The starting design is a 79-residue minibinder that lays two helices against an ASCH domain-containing protein from Candidatus Yanofskybacteria. All structures and binding outcomes here are computed from modelled interfaces, not measured.

Target sequence: MKRLNFVDEALIPIILGKKRITIRKYREGSHDVTFAQILRAEFPCGLGLLIRVTNTPDKTPLKMLSQDTLERDGYANHEEALADLKNFYPYLTMESDVIAISFEPLGYSISFEDQPLIDARDVAFPAW

Starting design: MKYTEKQLKRMSKALDILIAILKELKKLKKAGKLSAKEEAVLESLKKDAEQIISILEKAGFAKEKVQKQKDKFNKIFNN

This is the structural model for those sequences.
């Protein structure tokens, strides 16, 4: 199963329905996800989410992302998105290609060093 | 089962996050904004937090921190 890494701070917004998009720097062969694909969202704390891709992601310059896309990731505007994304991609600019992955959570799991404490459960998360 | 120090540290970090999630879900429940499925998520995460607290207490891991975490957890459900 393909894995996608998130920061721990994204967990609460995702579970509460505030975040349903993640914006990543585009790299050929990276983040090659497709509509309806099932992914494992991994968090450093050991919690994992089972997620389904709900769009057909395609590369787009950061400056061209819609306001709705930015807000569904958790950004107020393009400038806020660039500032935060530069923590991960220091040379990113407004002209840089990014990919916006839309998703819905399906369940969660908790594991510690490949020893699952709790198996993934089928859960419903609040709609955004 | 015996857990390594690294595993216990990760469980304690996950517990902090679970407590924060439970606090937000409990607020929504008090406001009447949870569906039956979302209440099931709340109860499932509550049980997971209880299990982690038990593991950390049994291991004697970071007793002061775990007591503070347990106090926060109990305040959510006993308030």
């Amino acid at each position: 199963m393909k894995r996608l890494n998130f920061v721990d701070e994204a967990l609460i917004p995702i579970i509460l329905g505030k975040k349903r998009i993640t914006i990543r720097k585009y790299r050929e062969g990276s983040h090659d996800v497709t509509f309806a694909q099932i992914l494992r969202a991994e968090f450093p704390c050991g919690l994992g989410l089972l997620i389904r891709v709900t769009n057909t992601p395609d590369k787009t310059p950061l400056k061209m992302l819609s306001q709705d896309t930015l807000e569904r990731d958790g950004y107020a505007n393009h400038e806020e998105a660039l500032a935060d994304l530069k923590n991960f991609y220091p040379y990113l600019t407004m002209e840089s290609d990014v990919i916006a992955i839309s998703f819905e959570p399906l369940g969660y799991s908790i594991s510690f060093e490949d020893q699952p404490l709790i198996d993934a459960r089928d859960v419903a998360f609040p709609a955004w | 089962m015996k857990y390594t120090e690294k595993q216990l540290k990760r469980m304690s970090k996950a517990l902090d996050i679970l407590i924060a999630i439970l606090k937000e879900l409990k607020k929504l429940k008090k406001a009447g904004k949870l569906s039956a499925k979302e209440e099931a998520v709340l109860e499932s995460l509550k049980k997971d937090a209880e299990q982690i607290i038990s593991i950390l207490e049994k291991a004697g891991f970071a007793k002061e921190k775990v007591q503070k975490q347990k106090d926060k957890f109990n305040k959510i459900f006993n308030n």

The binder's first helix runs from the target's Phe112 and Glu113, past Cys45, to a helical patch formed by Leu11, Ile12, Ile15 and Leu16. Its second helix covers the target's Tyr108, Ile110 and Leu117 and reaches toward the C-terminal tail. Each trial mutates the best design so far and is compared with it.

Does changing the binder's Tyr3 to Ile bring about stronger binding?

No, predicted binding is about the same. Tyr3 lies in the N-terminal loop and only grazes the target's Leu117, and Ile makes no lasting contact. The ring seems to contribute little, and the starting design stays.

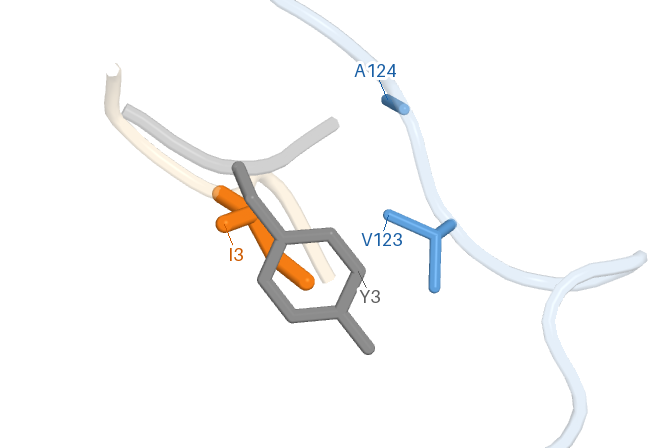
Tyr3 to Ile near the target's Val123 and Ala124, with the old binder laid onto the new pose, the old side chain gray, the new one orange and target residues blue. The close-ups each come from a single predicted structure, whose polar contacts are dashed; the discussion ignores those that don't recur across predictions.

Does Glu38 to Arg make this a better or a worse binder?

A worse one, by prediction. Glu38, on the second helix, just brushes the target's Pro126. With the longer, positively charged Arg, the binder has no reliable pose. So light an original contact does not explain the loss.

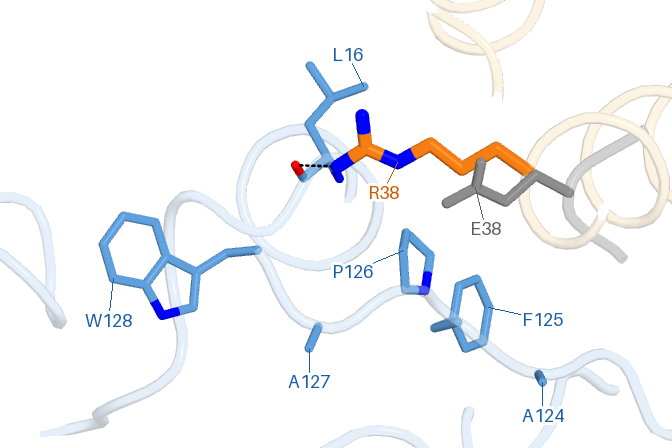
Glu38 to Arg, with the target's Leu16, Pro126 and Trp128.

How does Arg10 to Asp change binding to the target?

It erodes predicted binding severely. From the first helix, Arg10 hydrogen-bonds to the backbone of the target's Pro44 and packs against Phe112. The Asp variant cannot be placed with confidence. Asp probably lacks the reach for these contacts, and it brings negative charge near the target's Glu113.

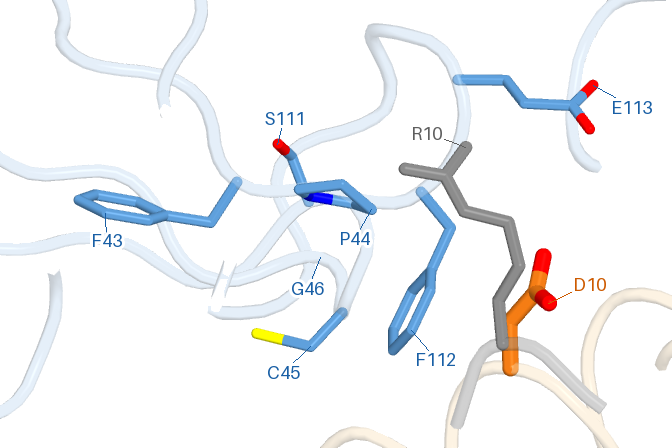
Arg10 to Asp, with the target's Pro44, Phe112 and Glu113.

Does Glu24 to Asp push affinity up or down?

Predicted affinity goes down, a long way. Glu24, on the first helix, rests against the target's Leu16, and with Asp the pose becomes uncertain. The charge is unchanged, so the missing methylene may matter for covering the leucine. Asp is also less favorable in a helix.

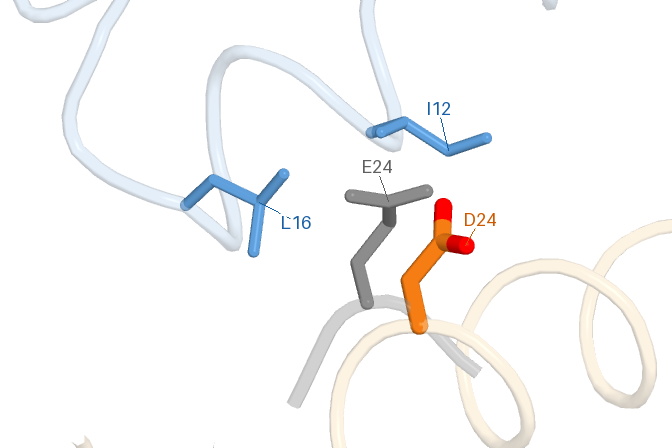
Glu24 to Asp, with the target's Ile12 and Leu16.

Would Ala14 to Arg, Leu18 to Phe, Glu24 to Gln and Ile52 to Gln together leave the binder binding any differently?

Yes, it is predicted to bind more weakly. Before the change, Ala14 sits against the target's Cys45 and Phe112, Leu18 skims Ile110, Glu24 meets Leu16, and Ile52 on the second helix leans on Leu117. No dependable pose emerges afterward. Putting polar groups at the nonpolar contacts of positions 14 and 52 may be costly, but the trial singles out no mutation.

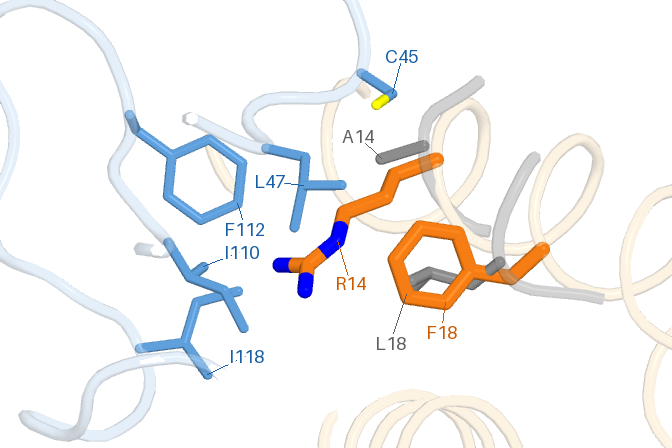
Ala14 to Arg and Leu18 to Phe, with the target's Cys45, Ile110 and Phe112.

True or false: with Gln7 to Glu, Arg10 to Lys, Glu24 to Val and Glu38 to Gln, the binder no longer binds as well?

True, it is expected to bind less well. Gln7, on the first helix, hydrogen-bonds to the target's Gln115 and Phe112 backbone and lies against Glu113, where another acid could be repelled. Lys keeps the charge of Arg10 but lacks its broad guanidinium group, and Val is shorter than Glu24. With the pose unresolved, these effects cannot be separated from each other or from that of Gln38.

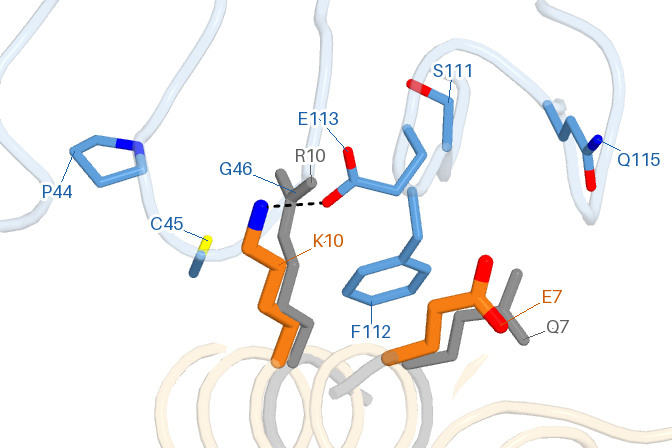
Arg10 to Lys and Gln7 to Glu, with the target's Pro44, Phe112, Glu113 and Gln115.

Do Met1 to His and Ala14 to Tyr bring about stronger binding?

No, modelled binding weakens greatly, and the binder finds no settled position. Met1, at the tip of the loop, hardly reaches the target's Gln115, whereas Ala14 faces directly onto Cys45 and Phe112. Crowding by the rigid Tyr ring is a plausible cause, though it is not tested alone.

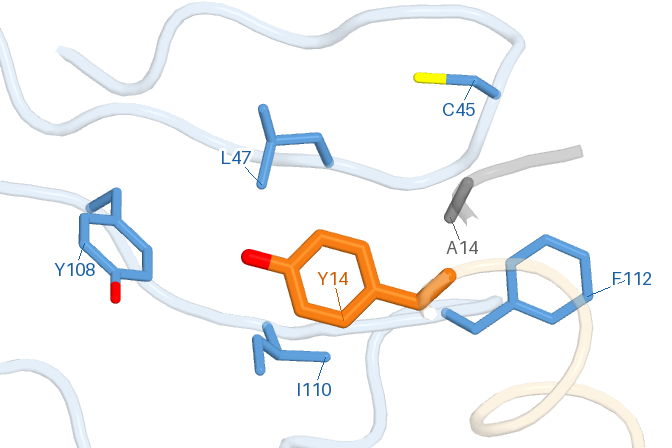
Ala14 to Tyr, with the target's Cys45, Ile110 and Phe112.

Do Gln7 to Glu and Arg10 to Asn make a better or a worse binder?

A much worse binder is predicted. Both original residues hydrogen-bond to the target's backbone and pack on its Phe112, and the variant has no trustworthy pose. The pair adds an acid and removes a long positive side chain near the target's Glu113, which likely suits that region poorly.

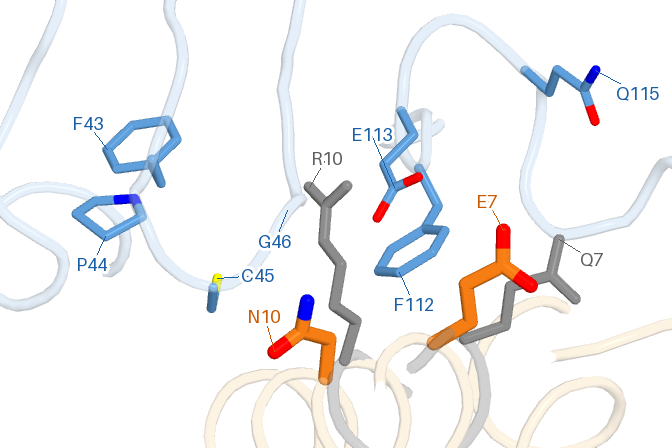
Arg10 to Asn and Gln7 to Glu, with the target's Pro44, Phe112 and Glu113.

What do Arg10 to Ile and Glu38 to Lys do to binding?

They cut predicted binding sharply and leave the pose in doubt. The Ile side chain cannot make Arg10's hydrogen bond to the target's Pro44, while Lys reverses the charge near Pro126. Each position has already fared badly when mutated alone, so either could contribute.

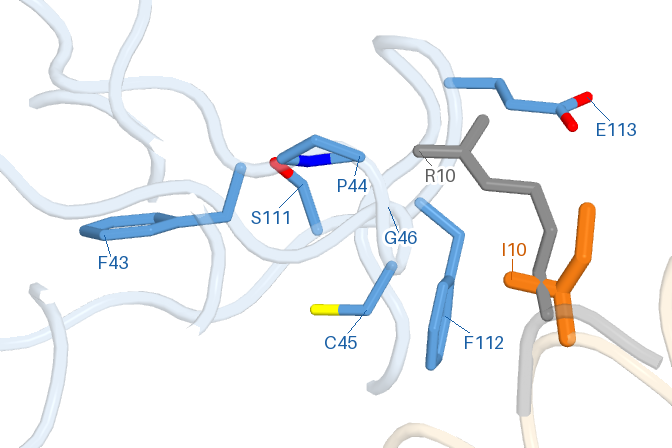
Arg10 to Ile, with the target's Pro44, Cys45 and Phe112.

Do Met1 to Phe, Lys13 to Tyr, Leu25 to Tyr and Ser44 to Thr move affinity up or down?

Down, in the prediction. On the first helix, Tyr13 trades a salt bridge with the target's Asp8 for a hydrogen bond and packing on Asp8 and Cys45. Tyr25 packs on the target's Ile15 and Leu16 and bonds to the Ile15 backbone, where Leu25 only brushed Leu16.

Meanwhile, Phe1 holds no steady contact and the binder's Ile17 leaves Asp8. On the second helix, Ser44's hydrogen bonds to the target's Tyr108 and Arg121 vanish, with branched Thr only grazing Tyr108 and Val123. The losses apparently outweigh the new aromatic contacts.

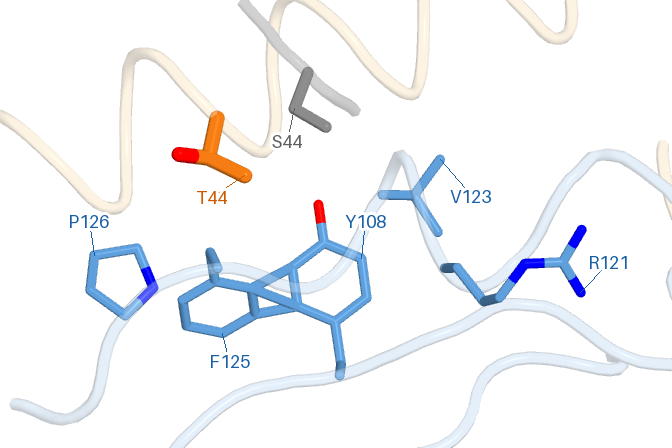
Ser44 to Thr, with the target's Tyr108, Arg121 and Val123.

Would Glu24 to Met leave the binder binding any differently?

Yes, more weakly, as computed. Met might seem a natural partner for the target's Leu16, yet it yields no convincing pose. A long, nonpolar side chain is apparently not enough to replace Glu here.

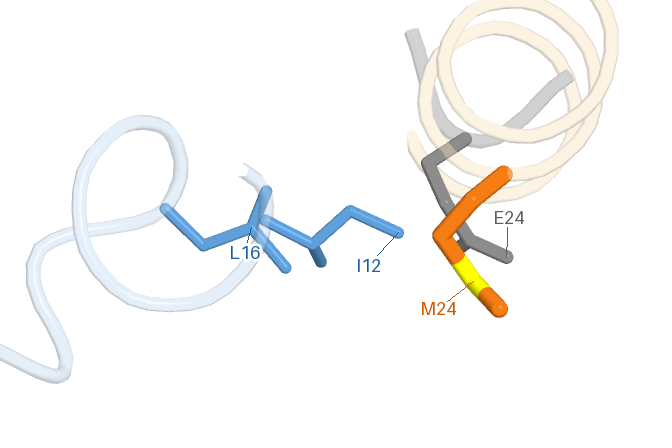
Glu24 to Met, with the target's Ile12 and Leu16.

True or false: with Glu24 to Lys, the binder no longer binds as well?

True, predicted binding falls, and the placement is again unclear. Lys offers a carbon chain for the target's Leu16 but carries the opposite charge. Taken with Asp and Met, this suggests that Glu's length and acidity both matter, although the contacts do not reveal why the charge should. The starting design remains the best so far.

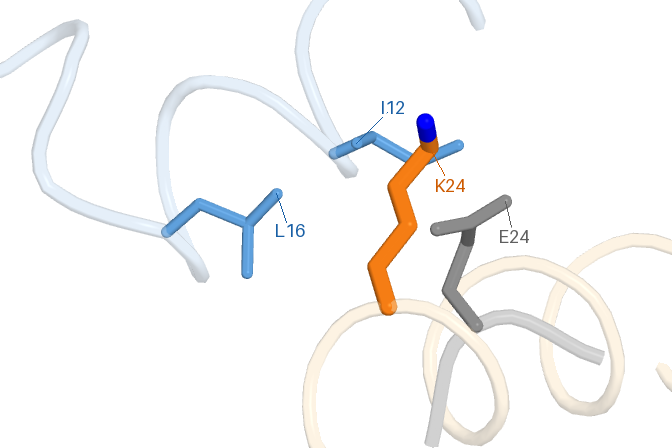
Glu24 to Lys, with the target's Ile12 and Leu16.

Do Ala14 to Leu, Glu38 to Gln, Ser44 to Gly and Asp48 to Glu bring about stronger binding?

Yes, far stronger binding is predicted, and all four are carried forward. Leu14 packs on the target's Cys45 and Ile110, perhaps filling a nonpolar space that suits charged Arg or bulky Tyr less well. Gln38 hydrogen-bonds to the backbone of the target's Ile15 and Leu16.

Gly44 gives up Ser's hydrogen bond to the target's Arg121 but bonds to Tyr108 through its own backbone. Glu48, also on the second helix, loses Asp's salt bridge to Arg121 and hydrogen bond to Tyr108, and lies against Tyr108, Ile110 and Ile118. The binder's Glu24 and Leu25 also gain packing on the target's Ile12 and Ile15, respectively. The helices seem to settle more snugly on the nonpolar surface, though the credit belongs to the set.

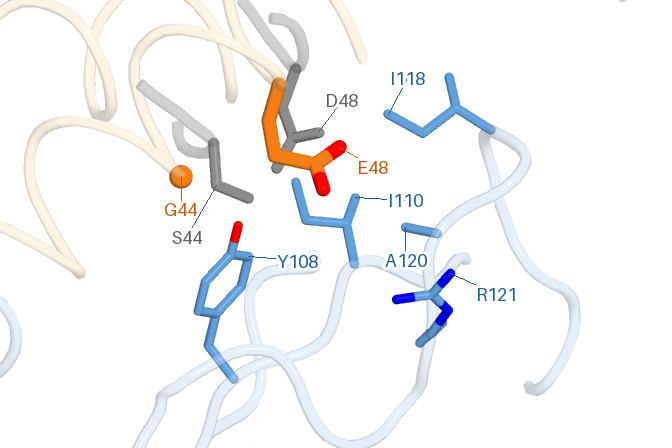
Asp48 to Glu and Ser44 to Gly, with the target's Tyr108, Ile110, Ile118 and Arg121.

Does Leu45 to Phe make a better or a worse binder?

Neither; predicted binding stays comparable. Leu45, on the second helix, packs against the target's Tyr108, and Phe reaches Ile15 and Leu47 as well. There is room for the ring, but the added contact brings no clear benefit, so Leu stays.

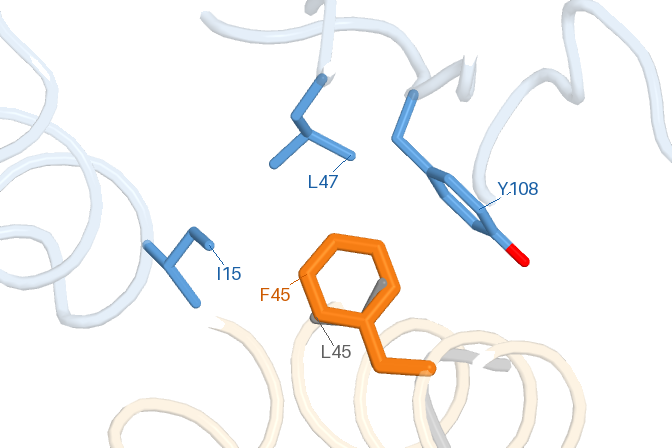
Leu45 to Phe, with the target's Ile15, Leu47 and Tyr108.

How do Lys6 to Arg, Ala20 to Asp, Glu24 to Asp and Gln38 to Asp change binding?

They erode it heavily in the prediction, leaving no credible pose. Arg could in principle keep Lys6's salt bridge to the target's Glu113. The other mutations gather short acids around the target's nonpolar Ile12, Ile15 and Leu16, where Ala20 touched lightly, Glu24 packed and Gln38 bonded to the backbone. That looks like a poor match, and Asp24 was already damaging alone.

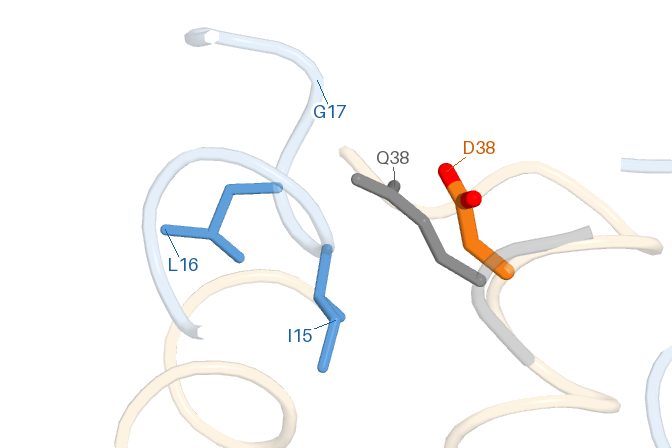
Gln38 to Asp, with the target's Ile15, Leu16 and Gly17, and the variant laid onto the earlier design's pose.

Do Tyr3 to Arg and Lys37 to Trp push affinity up or down?

Up, by prediction, and both join the best design so far. Arg3 hydrogen-bonds to the backbone of the target's Leu117, which Tyr only skimmed. On the second helix, Lys37 lay against Ala127 in the target's tail, whereas Trp packs on Ile15, Pro105 and Leu106. A ring plausibly suits that nonpolar patch, but either mutation could supply the gain.

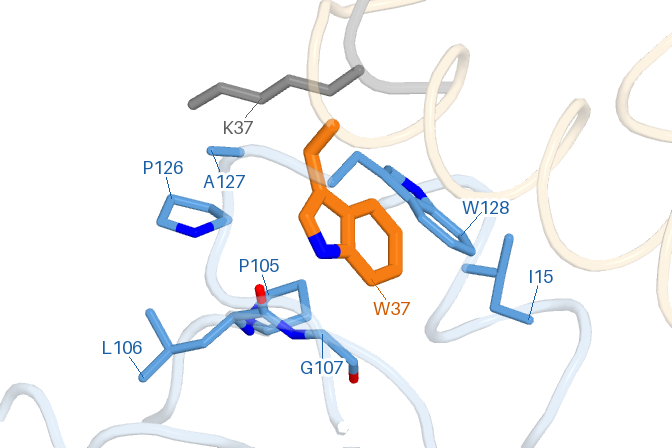
Lys37 to Trp, with the target's Ile15, Pro105, Leu106 and Ala127.

Would Trp37 to Phe leave the binder binding any differently?

Yes, it is predicted to bind more strongly, and Phe is kept. It retains the contacts with the target's Ile15, Pro105 and Leu106 and adds Leu49 and Gly107, although the binder's Leu28 loses touch with the target's Leu16. The smaller ring probably fits deeper into the patch.

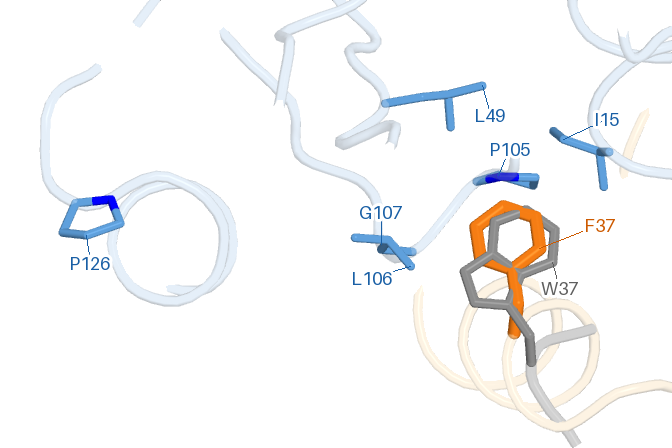
Trp37 to Phe, with the target's Ile15, Leu49, Pro105, Leu106 and Gly107.

True or false: with Gln38 to Glu, the binder no longer binds as well?

True, it is expected to bind far less well, so Gln stays. Its hydrogen bond to the target's Ile15 backbone disappears, and Glu only grazes Ile15 and Leu16. Phe37 also loses the target's Leu49. Gly44 gains a backbone bond to the target's Tyr108 and Ile52 gains contact with Phe112, but these do not compensate.

Gln and Glu are nearly the same shape, so the likely difference is that an amide can donate a hydrogen bond to a backbone carbonyl while a carboxylate cannot. Arg's earlier result in the starting design suggests that not just any donor will do.

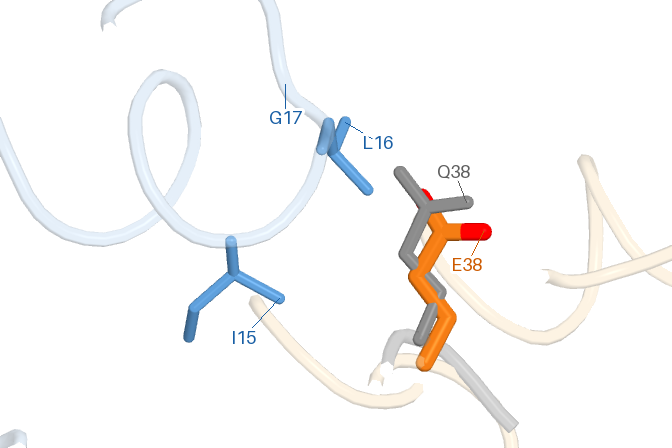
Gln38 to Glu, with the target's Ile15, Leu16 and Gly17.

The best design overall carries Tyr3 to Arg, Ala14 to Leu, Lys37 to Phe, Glu38 to Gln, Ser44 to Gly and Asp48 to Glu. It is predicted to bind far better than the starting design, with a confidently modelled interface.

Final design: MKRTEKQLKRMSKLLDILIAILKELKKLKKAGKLSAFQEAVLEGLKKEAEQIISILEKAGFAKEKVQKQKDKFNKIFNN

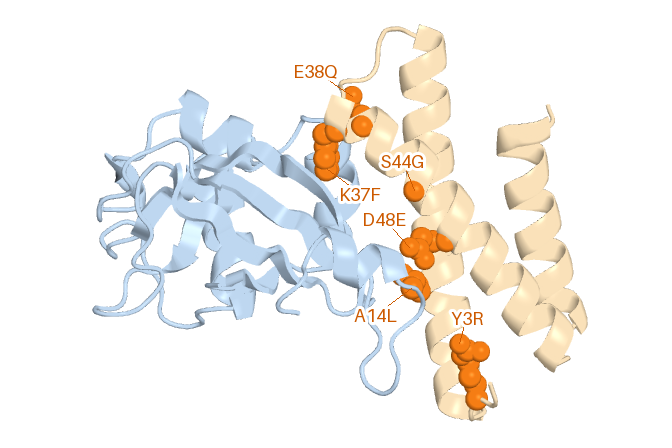
The whole final complex, with the target pale blue, the binder pale orange and side chains that differ from the start as orange spheres.

What does this target want from a binder?

The predictions favor close nonpolar packing, especially around the target's Ile15, which the binder's Ile21, Leu25, Phe37 and Val41 all touch. Position 37 does better with Phe than Trp, and position 38 wants a neutral amide that can bond to the Ile15 backbone. On the first helix, they favor Glu24 against the target's Ile12 and Leu16, and Arg10, which in the final design forms a salt bridge with the target's Glu113.

Leu14 against the target's Cys45 and Phe112, tiny Gly44, and Glu48 along the target's Ile110 and Ile118 are supported only as part of a group. Position 45 accepts Leu or Phe. Arg3 has less support, since it arrived with another mutation and its hydrogen bond is not among the final contacts.

The predictions disfavor Asp at binder positions 10 and 24, Met or Lys at 24, and Glu or Arg at 38. Less certainly, they argue against Arg or Tyr at 14 and Thr at 44.